Side-chain requirements of a nanobody interface with an archaeal SUI1 homolog

A phenylalanine, set between a glycine and a proline in a loop, marked the site studied on the target, an archaeal homolog of the protein translation factor SUI1. The binder was a nanobody, numbered here sequentially along its chain. All structures and binding effects described below, however plausible, were computed and not measured.

Target sequence: MKDDDICPTCSFPKELCICDSLSADEQQILIYNSRRKWGRVVTVISFVGNFEVNLKNILTKAKKKCASGGTVRNNEVELQGDHRFKMKKFLIDLGFPEENILIQA

Starting nanobody: QVQLVESGGGLVQPRGSLRLSCAASGFTSDVKAMSWYRQAPGKEREMVSTIFVQLDMINYSDSVKGRFTISRDNAKNTVYLHMNSLKPEDTAVYYCNAEDPGDSPWGQGTQVTVSS

Predicted starting complex, target first:
């Protein structure tokens, strides 16, 4: 009942994980780190719900804000490095409600 | 400050269409987001659709995806909700709302009634 029971995406216990249940009437943006080869970290921004989004536009603005490289992959925005909190602020500053951002602690 | 006036509601048959308008005044050109909400009798107000201007992003609730479309006319400072394939469960008072850096004012709403 310890660390092995934590969902890496939402940081809730796995038996209480809400990632699959968030799609109904809750529109969420998930921001989390993902590990890559050689210990590298990327920041992933995932859009949960019924979004029509220009991912290239988001990527371009995010790369400029974070001064980092990145790409669009699997309908998600990926940025090189750990930019979770900078990206949360970026989304809030452009009008996305903070209560609908789920960020990995 | 910002004032929002909804219009375009009415009585419509199932599978019918309506276009709601939200006329906004008191804005500069720096609106971040505009939303449509609705409230049916005995229910809480729920988000229908939001357009995020600078993010170039739109979201829709699951209940309206594929049937409703949100759009914005910058020249007239107006947001629209194009409602197609209407169902009785779409009956509600529809409100528009604008996100600005401090306050999100509500309009007075416009009634949409879809006959059963």
């Amino acid at each position: 009942m310890k660390d092995d029971d934590i969902c890496p995406t939402c940081s809730f216990p796995k038996e209480l994980c809400i990632c699959d249940s968030l799609s109904a009437d809750e529109q969420q943006i998930l921001i989390y780190n993902s590990r890559r080869k050689w210990g590298r970290v990327v920041t992933v921004i995932s859009f949960v719900g019924n979004f029509e989004v220009n991912l290239k536009n988001i990527l371009t603005k995010a790369k400029k804000k974070c001064a980092s490289g990145g790409t669009v992959r699997n309908n998600e925005v990926e940025l090189q490095g750990d930019h979770r909190f900078k990206m949360k602020k970026f989304l809030i500053d452009l009008g996305f409600p903070e209560e609908n951002i789920l960020i990995q602690a | 400050q910002v004032q929002l006036v909804e219009s375009g509601g009415g009585l419509v048959q199932p599978r019918g269409s309506l276009r709601l308008s939200c006329a906004a005044s008191g804005f500069t050109s720096d609106v971040k987001a505009m939303s449509w909400y609705r409230q049916a009798p005995g229910k809480e107000r729920e988000m229908v659709s939001t357009i995020f201007v600078q993010l170039d992003m739109i979201n829709y609730s699951d209940s309206v995806k594929g049937r409703f479309t949100i759009s914005r006319d910058n020249a007239k400072n107006t947001v629209y909700l194009h409602m197609n394939s209407l169902k009785p469960e779409d009956t509600a008072v529809y409100y528009c709302n604008a996100e600005d850096p401090g306050d999100s004012p509500w309009g007075q709403g416009t009634q949409v009634t879809v006959s059963s």

That phenylalanine, Phe96, lay among target residues from neighboring helices and loops, which the nanobody approached mainly through CDR2. Each step introduced substitutions into the baseline, the best design up to that point, and was judged against it.

The first step combined A33G and L55G. Binder Ala33, in CDR1, grazed target Gly95, while Leu55, in CDR2, lay against target Ile58, Phe90, Leu91 and Leu94 and hydrogen-bonded through its backbone to Asn57. The predicted hold on the target became far looser, and no reliable bound arrangement emerged. Glycine would leave that hydrophobic patch uncovered and make the loop more flexible, although Ala33 changed too.

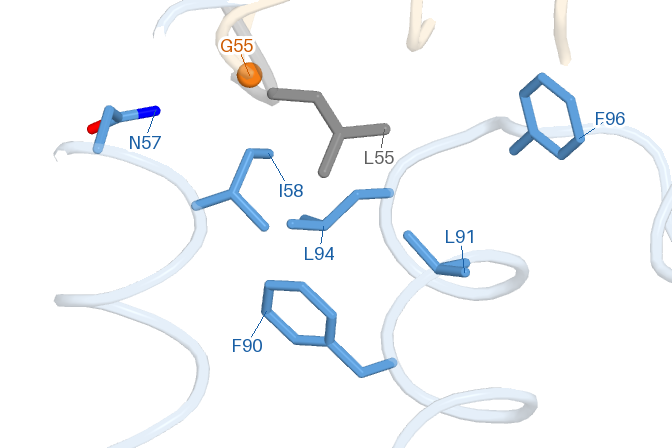
L55G overlaid on the baseline pose near target Ile58, Phe90, Leu91 and Leu94, with the old side chain gray, the new one orange and target residues blue. In every panel, a dashed line is a polar contact in that particular model; a bond that most other predictions lack is treated as absent in the text.

The second step made L55A, I58K and N59F, all in CDR2. Besides the hydrophobic contacts of Leu55, this involved binder Ile58, whose backbone paired with that of target Glu52, and Asn59, which rested on target Gln27 and Phe51. Relative to the baseline, the predicted interaction was much weaker, with no dependable placement. A shortened Leu55 or an aromatic ring beside polar Gln27 could each have contributed.

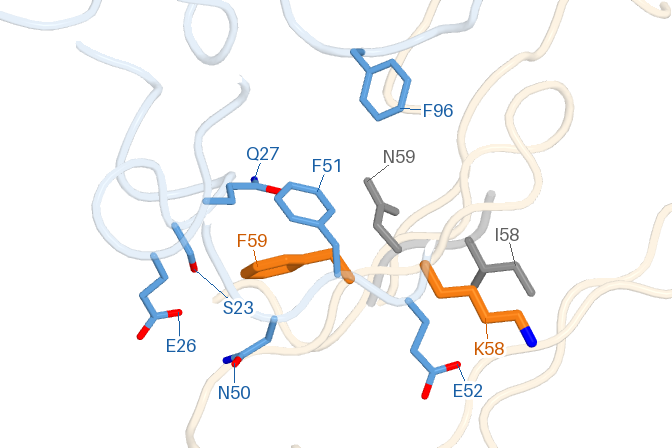
N59F and I58K with target Gln27, Asn50, Phe51 and Glu52.

L55F and N59R next altered two of the same positions, together with E99A in CDR3, where the glutamate only brushed target Gly95. The combination was predicted to be highly unfavorable, and its position on the target was uncertain. Phenylalanine preserved hydrophobicity, so either its shape or an accompanying substitution presumably fitted poorly.

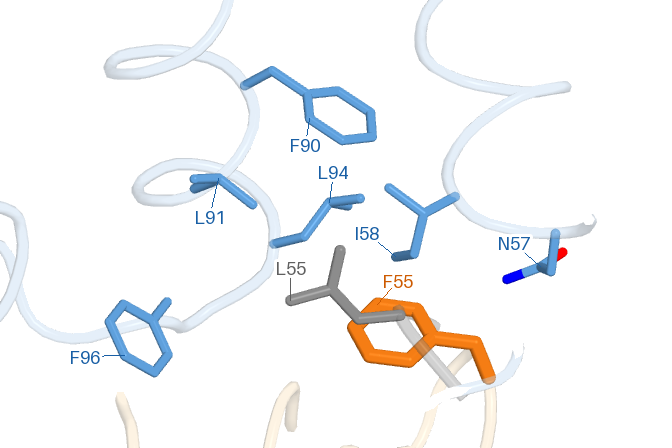
L55F overlaid on the baseline pose near target Ile58, Leu91, Leu94 and Phe96.

The fourth step introduced Q54Y, D56Q and I58V. Binder Gln54 touched target Leu94, Asp56 hydrogen-bonded to target Asn54, and Ile58 supplied the backbone pairing with Glu52. The model estimated greatly diminished binding and could not place the nanobody reliably. The bulk of tyrosine or the loss of aspartate's hydrogen-bonding geometry may have disturbed the loop.

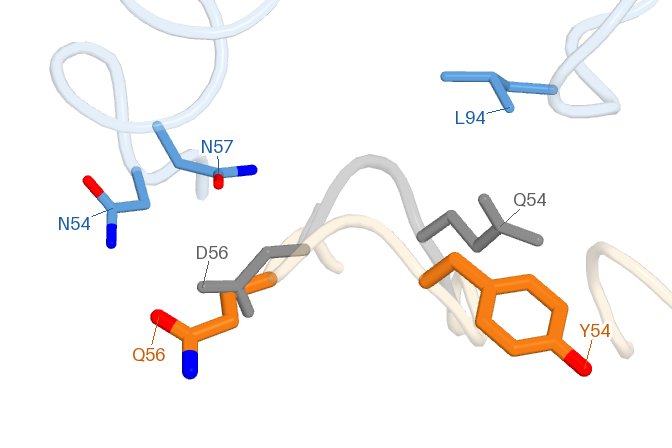
Q54Y and D56Q overlaid on the baseline pose near target Asn54, Asn57 and Leu94.

K32S, F52M and M57V followed. Binder Lys32 hydrogen-bonded to the backbone of target Asp93 and touched Leu94 and Gly95; Phe52 covered target Gly95, Phe96 and Pro97; and Met57 reached target Phe47, Phe51, Val53 and Phe96. The modelled hold loosened sharply, leaving no trustworthy complex. One possible cause was the exchange of a flat ring, well suited to lying along a glycine-containing loop, for a flexible chain.

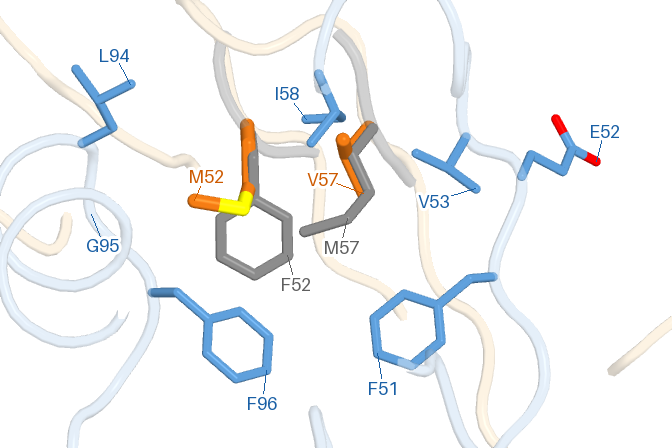
M57V and F52M overlaid on the baseline pose near target Phe51, Val53, Gly95 and Phe96.

The sixth step combined F52Y, Q54V and M57V, at the positions facing the target's Phe96 loop, Leu94 and the cluster around Phe51, respectively. Compared with the baseline, the predicted interaction was stronger, and all three were carried forward. Tyr52 kept the contacts of phenylalanine, Val54 added target Lys61, and Val57 added target Ile58. Binder Leu55 traded target Phe90 and Leu91 for Lys61 and Phe96, while Asp56 lost its backbone bond to Asn54. Compact nonpolar side chains may have seated the loop better. M57V alone was evidently insufficient to explain the preceding result.

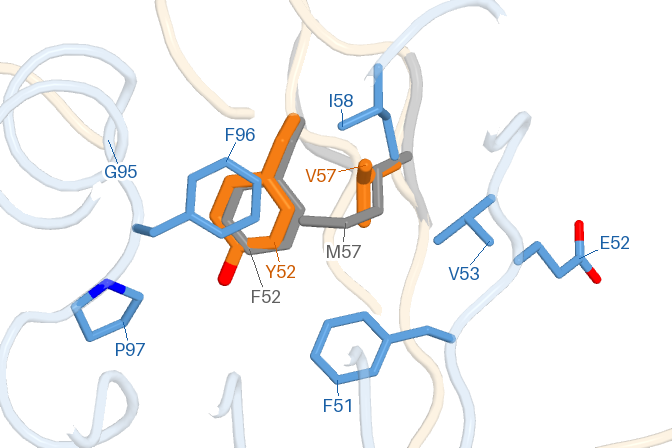
M57V and F52Y with target Phe51, Val53, Ile58, Gly95, Phe96 and Pro97.

V54S and N59R then replaced the valine lying against target Lys61 and Leu94 and the asparagine beside Gln27 and Phe51. The pair was computed to be very unfavorable, and no credible binding geometry was found. Serine offered less nonpolar surface, and arginine may have been too long for its site, as perhaps in the third step.

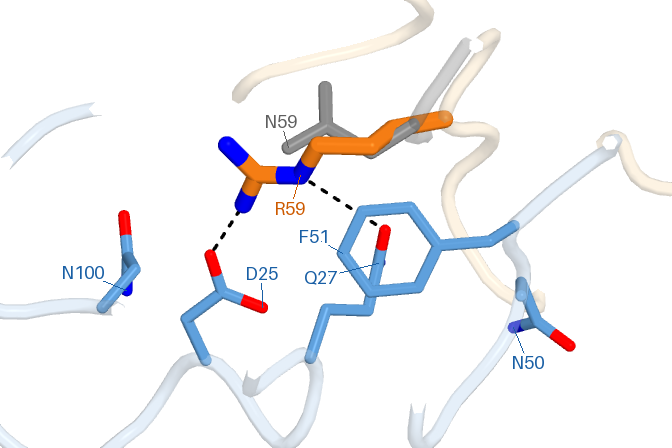
N59R with target Asp25, Gln27, Asn50 and Phe51.

The eighth step made K32L, E99K and S104E. Binder Lys32 still bonded to the backbone of target Asp93 and touched Leu94 and Gly95, Glu99 skimmed Gly95, and Ser104, in CDR3, had no persistent contact. By the model's estimate binding improved, and this variant became the baseline. Leu32 gave up Asp93 but retained Leu94 and Gly95, Lys99 settled against Gly95, and Glu104 stayed clear of the target. Nonpolar cover for Leu94 may have outweighed the lost hydrogen bond, but the individual contributions were not separated.

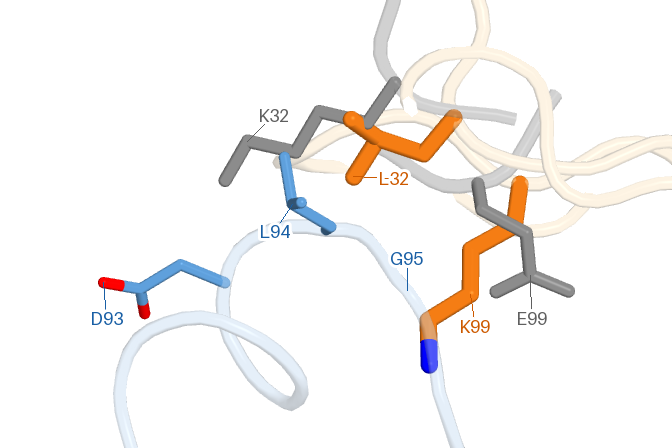
K32L and E99K with target Asp93, Leu94 and Gly95.

L55F, V57G and I58V came next. Binder Leu55 now contacted target Ile58, Lys61, Leu94 and Phe96, Val57 occupied the cluster around Phe51, and Ile58 paired with Glu52. The predicted grip was far looser, with the binding mode unresolved. Glycine probably left a gap among the target's hydrophobic residues, while phenylalanine may have crowded the adjacent patch.

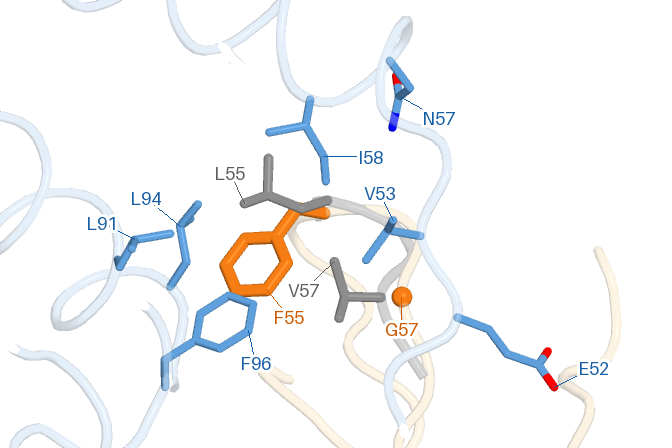
L55F and V57G overlaid on the baseline pose near target Val53, Ile58, Leu94 and Phe96.

The tenth step paired V54E, at the contact with target Lys61 and Leu94, with I58L, at the backbone pairing with Glu52. The predicted interaction was neither clearly stronger nor weaker, so the baseline stood. Glu54 formed a salt bridge and a backbone hydrogen bond with Lys61 and still touched Leu94. Leu58 kept the pairing and also leaned on Glu52, while binder Val57 lost contact with target Ile58. The cost of desolvating the charges may have offset the new bonds.

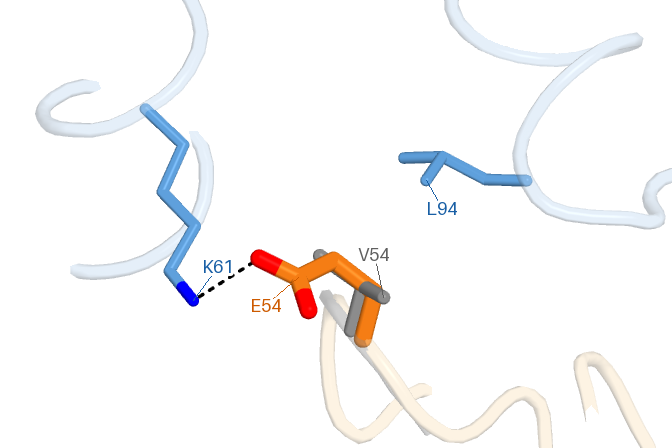
V54E with target Lys61 and Leu94.

L32S and I58V then shortened the leucine covering target Leu94 and Gly95 and the isoleucine opposite Glu52. The predicted effect was unfavorable, and neither was kept. Val58 preserved the backbone bond, whereas Ser32 touched Leu94 but no longer Gly95. Reduced coverage by binder residue 32 was therefore the likelier cause, though it was not isolated.

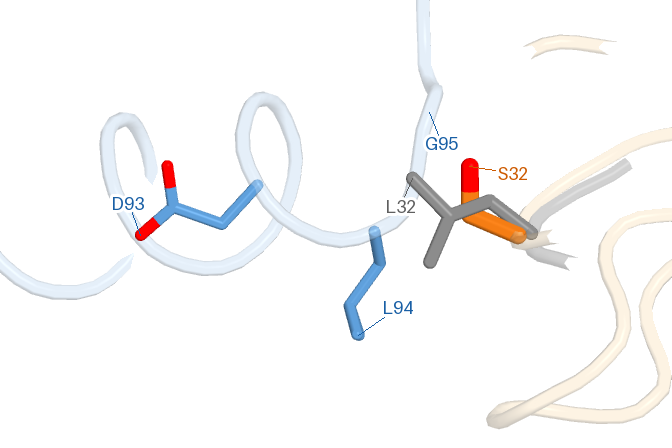
L32S with target Asp93, Leu94 and Gly95.

The twelfth step applied V54L, L55A and I58P to the two residues over target Lys61 and Leu94 and the one paired with Glu52. The model estimated a large loss of binding and gave no convincing complex. Proline lacks the amide hydrogen that backbone pairing can require, and alanine would reach little of the surface that Leu55 had covered.

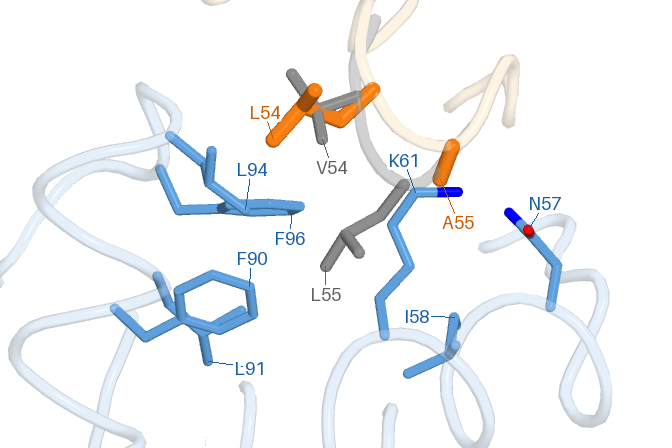
L55A and V54L overlaid on the baseline pose near target Ile58, Lys61, Leu94 and Phe96.

L32K, Y52I and N59G followed. Binder Leu32 and Tyr52 both lay along the target's Gly95, and Asn59 by now hydrogen-bonded to Gln27 as well as touching Phe51. The computed hold slackened greatly, and the nanobody could not be placed with confidence. Since Lys32 had been compatible with earlier complexes, suspicion fell more on the loss of the aromatic ring or the asparagine.

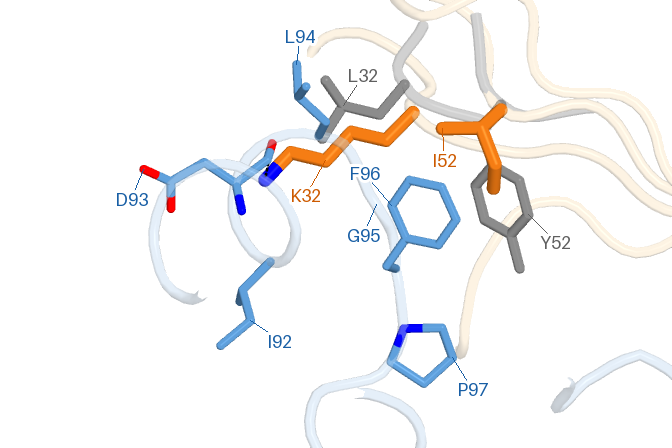
Y52I and L32K with target Asp93, Leu94, Gly95, Phe96 and Pro97.

The fourteenth step made L32H, N59K and K99G, replacing the leucine and lysine beside target Gly95 and the asparagine bonded to Gln27. Against the baseline, the predicted interaction was much weaker and its geometry indeterminate. A long, charged side chain may have suited the Gln27 site poorly, while the other substitutions could have loosened the fit around Gly95.

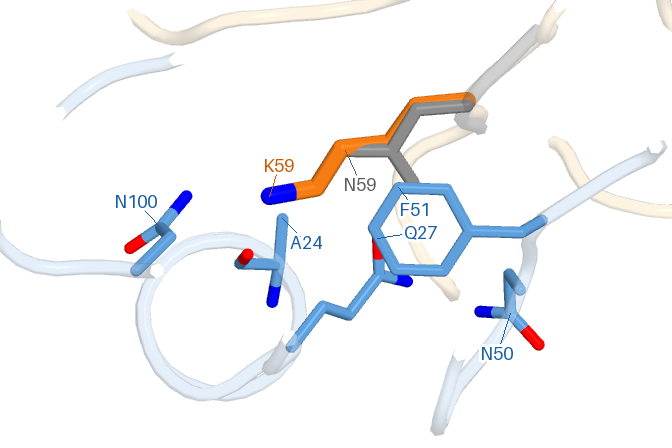
N59K overlaid on the baseline pose near target Gln27, Asn50 and Phe51.

L55V, V57L and N59Q made conservative changes to the residues facing target Leu94, the Phe51 cluster and Gln27, respectively. Together they were predicted to be strongly unfavorable, yielding no well-defined complex. Each differed from its predecessor by only one carbon, which suggested that length and branching mattered at one or more of these positions.

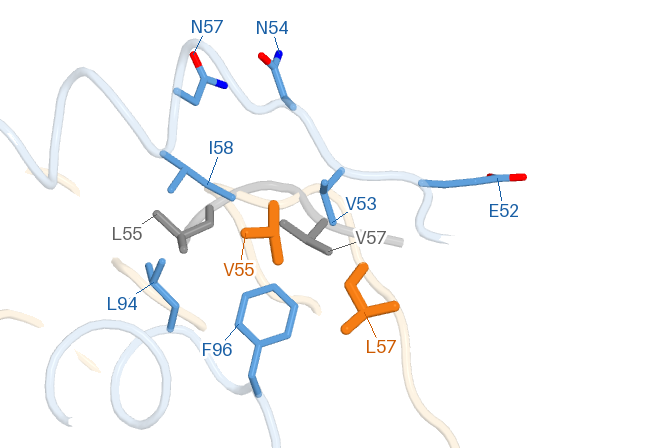
L55V and V57L with target Val53, Ile58, Leu94 and Phe96.

The sixteenth step combined I58L, opposite target Glu52, with D100T, at a CDR3 position without lasting target contact. The model estimated that binding increased, and both were retained. Leu58 again added side-chain contact with Glu52 to the backbone bond, while Thr100 remained off the interface. That contact may have helped, but I58L had brought no net gain alongside V54E, and the contacts did not explain any role for D100T.

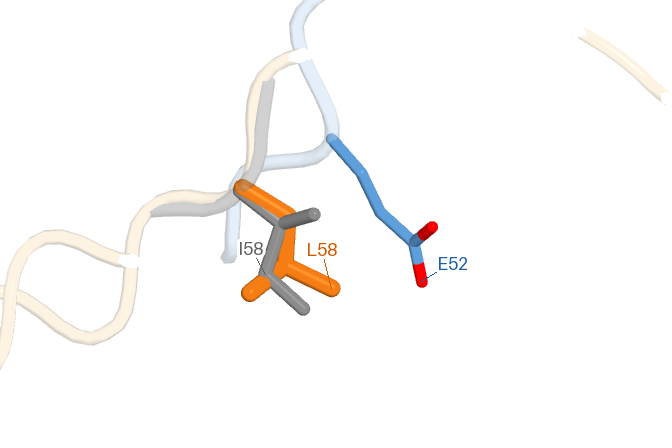
I58L with target Glu52.

This variant was the best overall, with a confidently modelled interface and far better predicted binding than the start. It carried K32L, F52Y, Q54V, M57V, I58L, E99K, D100T and S104E.

Final nanobody: QVQLVESGGGLVQPRGSLRLSCAASGFTSDVLAMSWYRQAPGKEREMVSTIYVVLDVLNYSDSVKGRFTISRDNAKNTVYLHMNSLKPEDTAVYYCNAKTPGDEPWGQGTQVTVSS

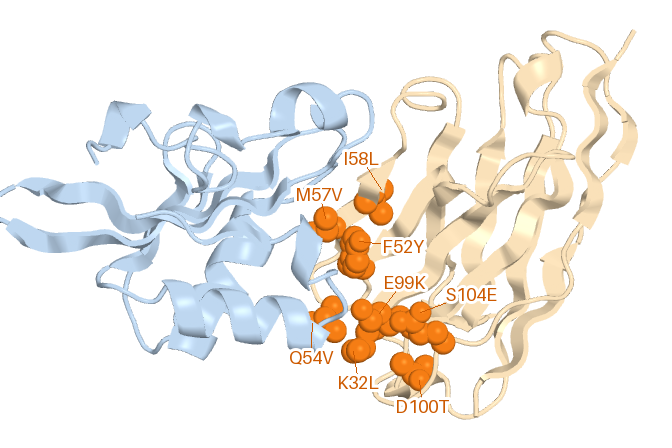
The final complex, with the target pale blue, the binder pale orange and side chains differing from the start as orange spheres.

Taken together, the predictions favored close nonpolar coverage of the target's Leu94, Phe96 and Phe51, chiefly by CDR2. They favored an aromatic ring at binder position 52 along the Gly95 to Pro97 loop, leucine at 55 against Leu94 and Phe96, and a compact valine at 57 in the Phe51 cluster. Around these, the preferred designs had leucine at 32, lysine at 99, and valine at 54, where glutamate also appeared tolerable. On the polar side, they had leucine at 58 with its backbone paired to target Glu52, asparagine at 59 beside Gln27, and framework Tyr60 and Asp62 bonded to target Asn50.

Every variant that replaced binder Leu55 or Asn59, or removed the ring at 52, fared far worse in the predictions, although always alongside other substitutions. With that caveat, the predictions favored preserving those features, avoiding glycine or proline at the CDR2 contacts, and keeping long charged side chains away from position 59.